# Side-chain substitutions in a minibinder for a protein tyrosine phosphatase

The starting design is a helical, 84-residue minibinder, set mainly by its third helix against a protein tyrosine phosphatase from Pseudomonadota. All structures and binding outcomes here are computed, not measured.

Target: MSDTAPTPDRIHNVLFLCTGNAVRSIMAEALLNHLGKGRFRAYSAGSHPAGAPDPLALALLQRSRIPTEGLRSKSWDEFRGPDAPRFDFVFTVCDQARETCPAWPGQPMTAHWGVPDPAAVQGTDAERALAVAEAFRMLNTRIGIFANLSIAALDRLSLQQHIDDIGDTAAA

Starting design: QSESEEEERAKLKKFEKILEELREMLKKFGGGGFDEKSIEEIQKAIREAQELSDKIPDTKEKRKLRKIYYKLLAMFFDYKQAIQ

Structure prediction before any mutation:
Amino acid sequence: MSDTAPTPDRIHNVLFLCTGNAVRSIMAEALLNHLGKGRFRAYSAGSHPAGAPDPLALALLQRSRIPTEGLRSKSWDEFRGPDAPRFDFVFTVCDQARETCPAWPGQPMTAHWGVPDPAAVQGTDAERALAVAEAFRMLNTRIGIFANLSIAALDRLSLQQHIDDIGDTAAA
Amino acid sequence: QSESEEEERAKLKKFEKILEELREMLKKFGGGGFDEKSIEEIQKAIREAQELSDKIPDTKEKRKLRKIYYKLLAMFFDYKQAIQ
């Protein structure tokens, strides 16, 4: 156990999961790497990867001056091998990923931060872009709050309650 | 009522007061009074709120205030995003 001394400078590994790993989890990865620089290392994956990040999500990140280099749509199986990072947190951002998510080694803290699927929006390109922007807004708020948590100061039960409460905040 | 309960209630009251102050700052910010110093003042208030929150046990009363706090943070991040 590591409860004998705080480790305030340790980088926490965070995995964001959705089905396609093209929109929601891609934006979440990019947001946390940007907003949590120096404190967090974010990754993303999908159960049924789409093959590439969505161009609307990439464009929005770029307009927001958030780095997009290295973002890939990939299977969560890439993170189940012996060389994969050990995750401190695993967040699901779609309902299907929550239902089918495998167990991860090291007993990461988990929470469901569901976001409506922009790809399910039927309509014009402008309406779809608006849906992507709304998903971005929800993730930006949650990740902004999360990145400011005093992780080392909170015990595990309190921290779990904090991240569950964060998930409820942007749902409205 | 124990000494621990009285101390907890005092911290909760202080936390609530800080949240009321933060709400007033955000009302001015959202009303078009934006400048860089306003952002710094709001961020300072957020740090103070977070530090105090970390010292309060997670009772039902504390979680109620924390949900208010997170809604205020959501307002702040929405306002910051709209400016960028």

Along that helix, the binder's Arg63 and Arg66 pair with the target's Asp165, while Tyr70, Leu73 and Phe77 gather around the target's Ile145. Farther on, Asp78 and Gln81 meet the target's Arg137 and Phe136. Each step is compared with the working design, the best one so far.

## Leucine in place of Asp58

Problem: The binder's loop residue Asp58 hydrogen-bonds to the target's Ser158. Which way does predicted affinity move with leucine here?

Solution: Downward. The variant has no reliable pose, so its contacts are unknown. Leucine cannot hydrogen-bond through its side chain and may suit this polar spot poorly.

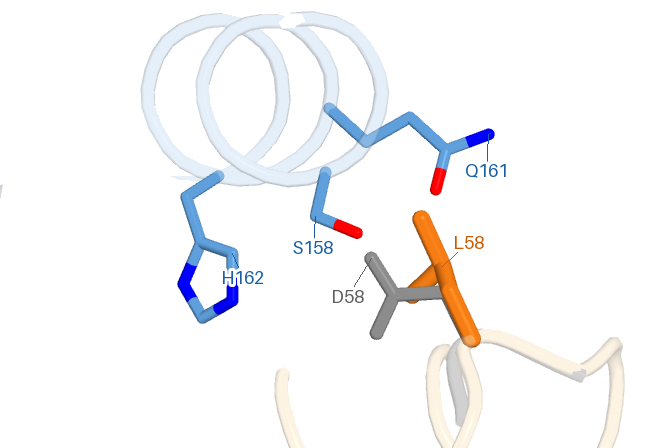
Leucine in place of Asp58, overlaid on the earlier pose near target Ser158, Gln161 and His162, with the old side chain gray, the new one orange and target residues blue. Only one of the repeated predictions is pictured each time, with dashes for its possible hydrogen bonds; the text counts only contacts that most of the models share.

## Isoleucine in place of Lys62, valine in place of Tyr70

Problem: The binder's Lys62 grazes the target's His162, while Tyr70 hydrogen-bonds to it and rests on Ile145, Asp165 and Ile166. Is predicted binding better with isoleucine and valine?

Solution: No, worse, and again the pose is uncertain. Losing tyrosine's ring and hydroxyl is the likelier cause, though neither substitution is tested alone.

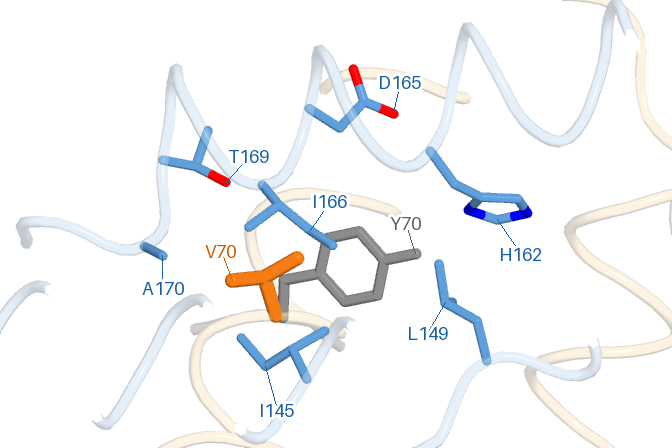
Valine in place of Tyr70, near target Ile145, His162, Asp165 and Ile166.

## Leucine in place of Gln81

Problem: The binder's Gln81 lies against the target's Phe136. Will leucine let the binder engage more strongly in the model?

Solution: Yes, much more strongly. Leu81 touches both Phe136 and Arg137, although the binder's Phe77 slips off the target's Ile145. An aromatic ring and arginine's hydrocarbon stem probably favor a nonpolar neighbor over an amide. Leu81 joins the working design.

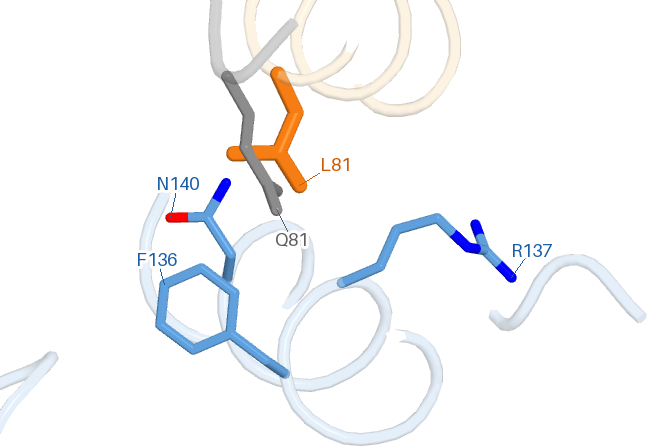
Leucine in place of Gln81, near target Phe136, Arg137 and Asn140.

## Glutamine in place of Asp58, serine in place of Arg63

Problem: The binder's Asp58 now only skims the target's Ser158, Gln161 and His162, while Arg63 touches Gln161 and forms a salt bridge with Asp165. Do glutamine and serine compromise predicted binding?

Solution: Yes, severely. Gln58 stays peripheral, Ser63 makes no lasting contact, and the binder's Arg66 loses its hydrogen bond to His162. The missing salt bridge is a plausible cause, but the substitutions cannot be separated.

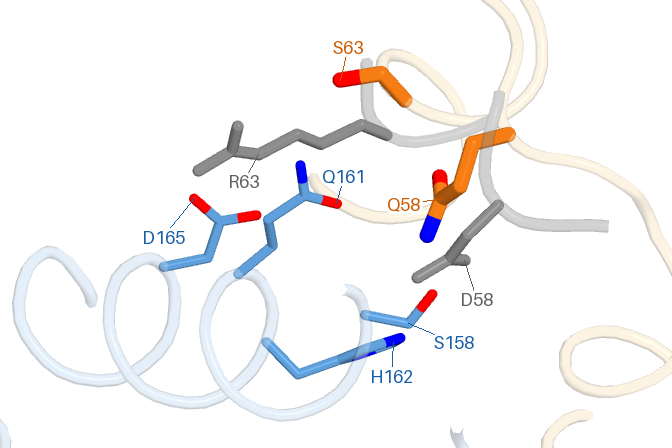
Glutamine in place of Asp58 and serine in place of Arg63, near target Ser158, Gln161, His162 and Asp165.

## Alanine in place of Asp54

Problem: On the binder's second helix, Asp54 hydrogen-bonds to the target's Ser150. Does alanine weaken modelled binding?

Solution: Yes, it does. Ala54 settles against the target's Ala153 and Leu154, and the binder's Gln50 and Phe77 pick up the target's Leu149 and Ile145. In this setting, the added packing apparently fails to repay the lost hydrogen bond.

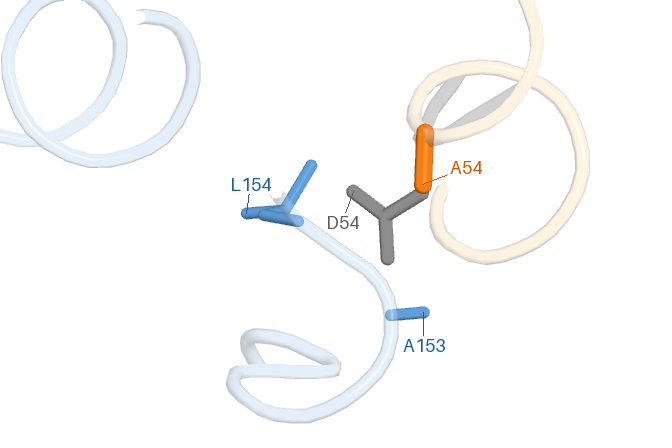
Alanine in place of Asp54, with the old binder overlaid on the new pose, near target Ala153 and Leu154.

## Tyrosine in place of Ala74

Problem: Midway along the third helix, the binder's Ala74 brushes the target's Thr141 and Thr169. Where does tyrosine take predicted affinity?

Solution: Sharply downward. Tyr74 presses against Thr141 and Ala171 of the target. More contact need not mean a better fit, and the ring may crowd a gap that suits a methyl group.

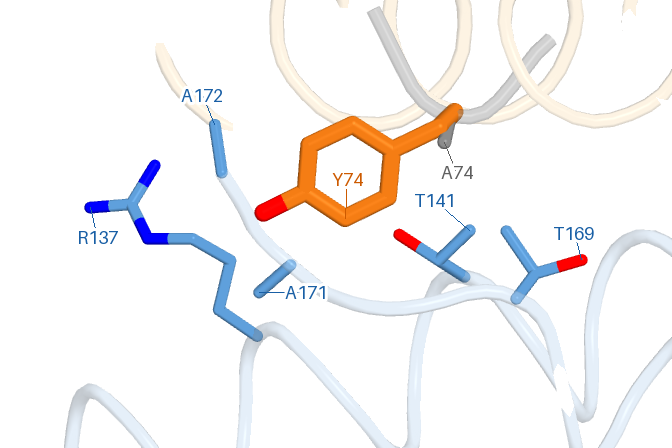
Tyrosine in place of Ala74, near target Thr141, Thr169 and Ala171.

## Asparagine in place of Arg66, tyrosine in place of Leu81

Problem: The binder's Arg66 pairs with the target's Asp165 and both touches and hydrogen-bonds to His162. Leu81 covers the target's Phe136 and Arg137. Is binding expected to be better with asparagine and tyrosine?

Solution: No, far worse. Asn66 keeps the His162 contacts but loses the salt bridge, and Tyr81 keeps leucine's partners. The lost charge may be responsible, though a poorly fitting ring could contribute.

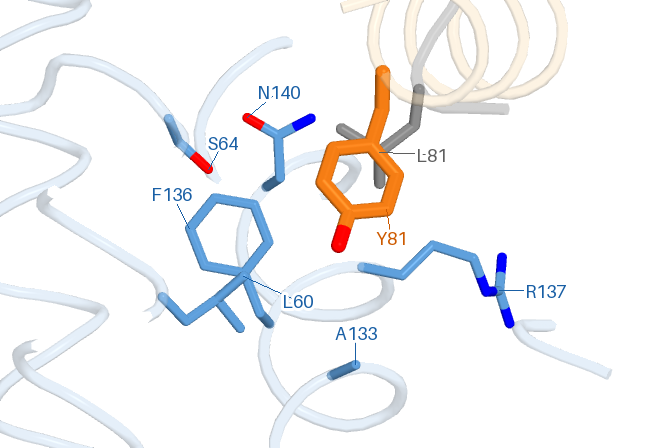
Tyrosine in place of Leu81, near target Phe136, Arg137 and Asn140.

## Tryptophan in place of Phe77

Problem: The binder's Phe77 sits over the target's Thr141 and Gly144. Will tryptophan give stronger predicted engagement?

Solution: No, weaker. Trp77 keeps both partners and reaches the target's Leu35, while the binder's Asp78 gains a hydrogen bond to Thr141. These contacts do not explain the decline. Perhaps the larger ring lies less comfortably on the target's helix.

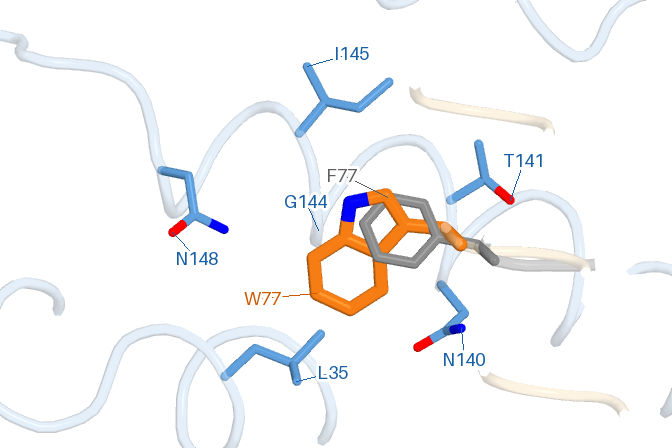
Tryptophan in place of Phe77, near target Leu35, Thr141 and Gly144.

## Alanine in place of Leu81

Problem: The binder's Leu81 rests on the target's Phe136 and Arg137. Does alanine compromise computed binding?

Solution: Yes, greatly. Ala81 has no consistent contact with the target. Being nonpolar seems insufficient here without the length to reach the patch.

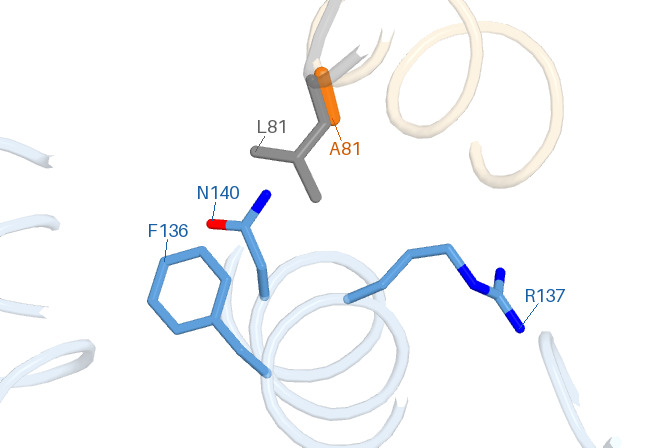
Alanine in place of Leu81, near target Phe136, Arg137 and Asn140.

## Glutamine in place of Leu73

Problem: The binder's Leu73 leans on the target's Ile145. Does glutamine weaken predicted binding?

Solution: No, it strengthens it. Gln73 still touches Ile145 and adds a hydrogen bond to the target's Asn148. The binder's Gln50, Asp54 and Phe77 also gain packing, against Asn148, Ala153 and Ile145 respectively. A slender side chain with a polar tip may suit this border between nonpolar and polar surface. Gln73 is carried forward.

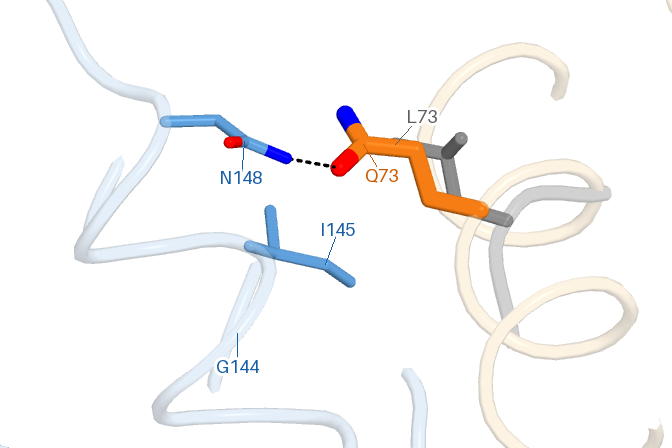
Glutamine in place of Leu73, near target Gly144, Ile145 and Asn148.

## Asparagine in place of Gln50, alanine in place of Asp54

Problem: The binder's Gln50 touches the target's Asn148, while Asp54 hydrogen-bonds to Ser150 and touches Ala153. Which direction does predicted affinity move with asparagine and alanine?

Solution: Upward. Asn50 hydrogen-bonds to the backbone of Asn148, and Ala54 nestles against the target's Ala153 and Leu154. The binder's Tyr70 regains its hydrogen bond to the target's His162, while Gln73 loses its own to Asn148.

Alanine alone was unfavorable earlier, so its value seems to depend on context, perhaps Asn50, Gln73 or both. The two substitutions enter the working design together.

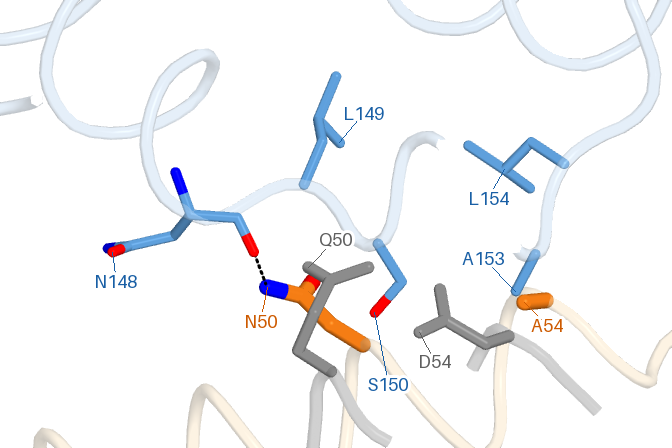
Asparagine in place of Gln50 and alanine in place of Asp54, near target Asn148, Ser150, Ala153 and Leu154.

## Tyrosine in place of Gln73

Problem: The binder's Gln73 remains against the target's Ile145. Does the model predict better binding with tyrosine?

Solution: No, much worse. Tyr73 touches Ile145 and hydrogen-bonds to the target's Asn148, but the binder's Ala54 loses the target's Ala153. The ring may push the second helix away. Reaching Asn148 is evidently not enough.

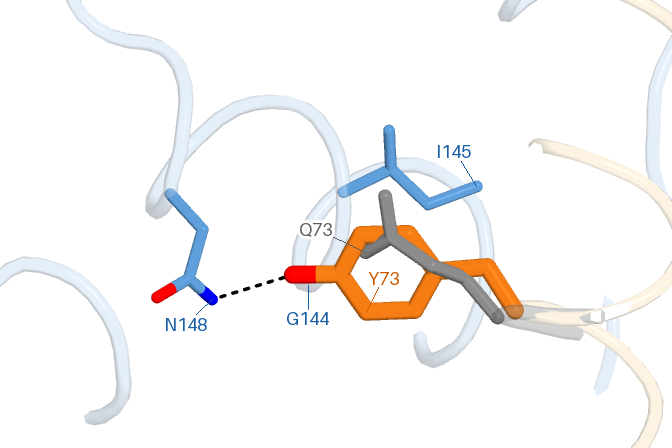
Tyrosine in place of Gln73, near target Gly144, Ile145 and Asn148.

## Asparagine in place of Asp58

Problem: The binder's Asp58 makes glancing contact with the target's Ser158 and Gln161. Will asparagine make modelled engagement stronger?

Solution: No, about as strong, so Asp58 stays. Asn58 hydrogen-bonds to Gln161 with no clear benefit. Given leucine's earlier result, this position may need polarity more than charge.

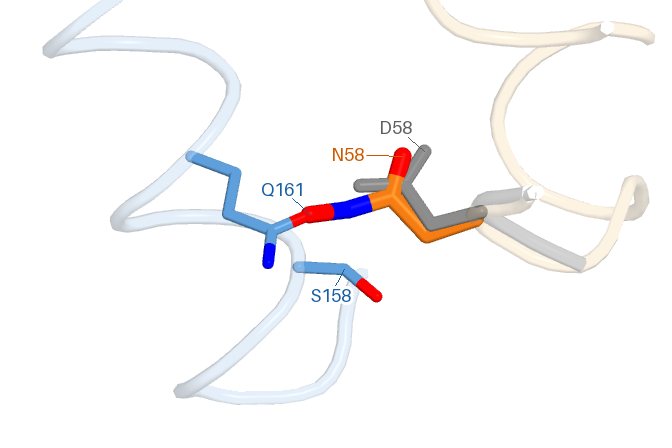
Asparagine in place of Asp58, near target Ser158 and Gln161.

## Aspartate in place of Ser53

Problem: The binder's Ser53, on the second helix, only just reaches the target's His162. Does aspartate compromise predicted binding?

Solution: No, it roughly matches the working design, which keeps serine. Asp53 hydrogen-bonds to His162, but the cost of pulling water off a carboxylate may cancel the gain.

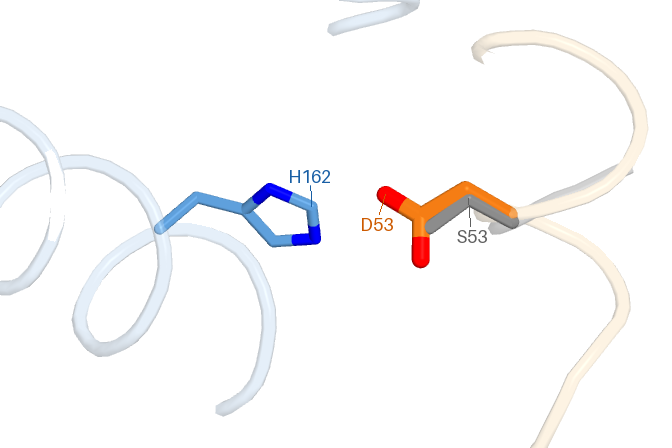
Aspartate in place of Ser53, near target His162.

## Methionine in place of Gln73, asparagine in place of Asp78

Problem: The binder's Gln73 touches the target's Ile145, and Asp78 lies against the target's Arg137 in a salt bridge. Do methionine and asparagine weaken predicted binding?

Solution: Yes, they do. Met73 touches Ile145 and the target's Asn148, which the binder's Ile46 also reaches. Asn78 stays on Arg137, with a neutral hydrogen bond replacing the salt bridge. Either the lost charge or the loss of glutamine's polar tip could be the cause.

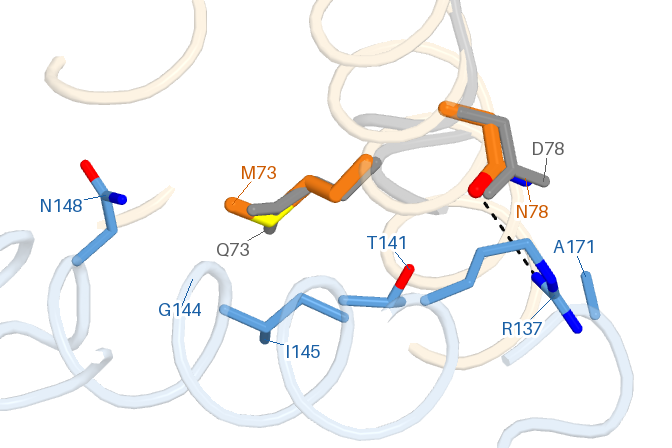
Methionine in place of Gln73 and asparagine in place of Asp78, near target Arg137, Ile145 and Asn148.

## What the predictions favor

The best design carries Asn50, Ala54, Gln73 and Leu81. It is predicted to bind far better than the starting design, with a confidently modelled interface.

Final design: QSESEEEERAKLKKFEKILEELREMLKKFGGGGFDEKSIEEIQKAIREANELSAKIPDTKEKRKLRKIYYKLQAMFFDYKLAIQ

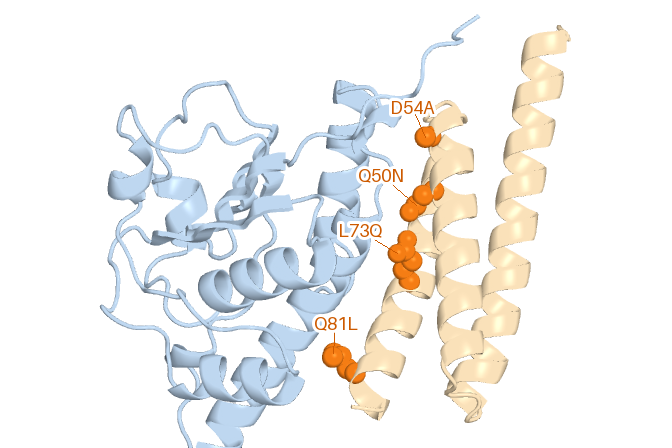
The final complex, with the target pale blue, the binder pale orange and side chains that differ from the start as orange spheres.

The predictions favor a third helix with a mostly nonpolar center: Tyr70 on the target's Ile145 and Ile166, Phe77 across Thr141, Gly144 and Ile145, and slender Gln73 alongside. The clearest preference is at binder position 81, where leucine covers the target's Phe136 and Arg137 better than polar glutamine or short alanine.

Complementary charges flank that center, with the binder's Arg63 and Arg66 facing the target's Asp165, and Asp78 facing Arg137. Every variant that removes one of these fares worse, though always with a second substitution present. On the second helix, Asn50 and Ala54 are favored as a pair, meeting the target's Asn148 backbone and its Ala153 and Leu154.

The models argue against tyrosine at binder positions 73 and 74, tryptophan at 77 and leucine at 58. Extra hydrogen bonds from positions 53 and 58 bring no clear predicted gain, so this target appears to reward fit and matched charge more than added contact.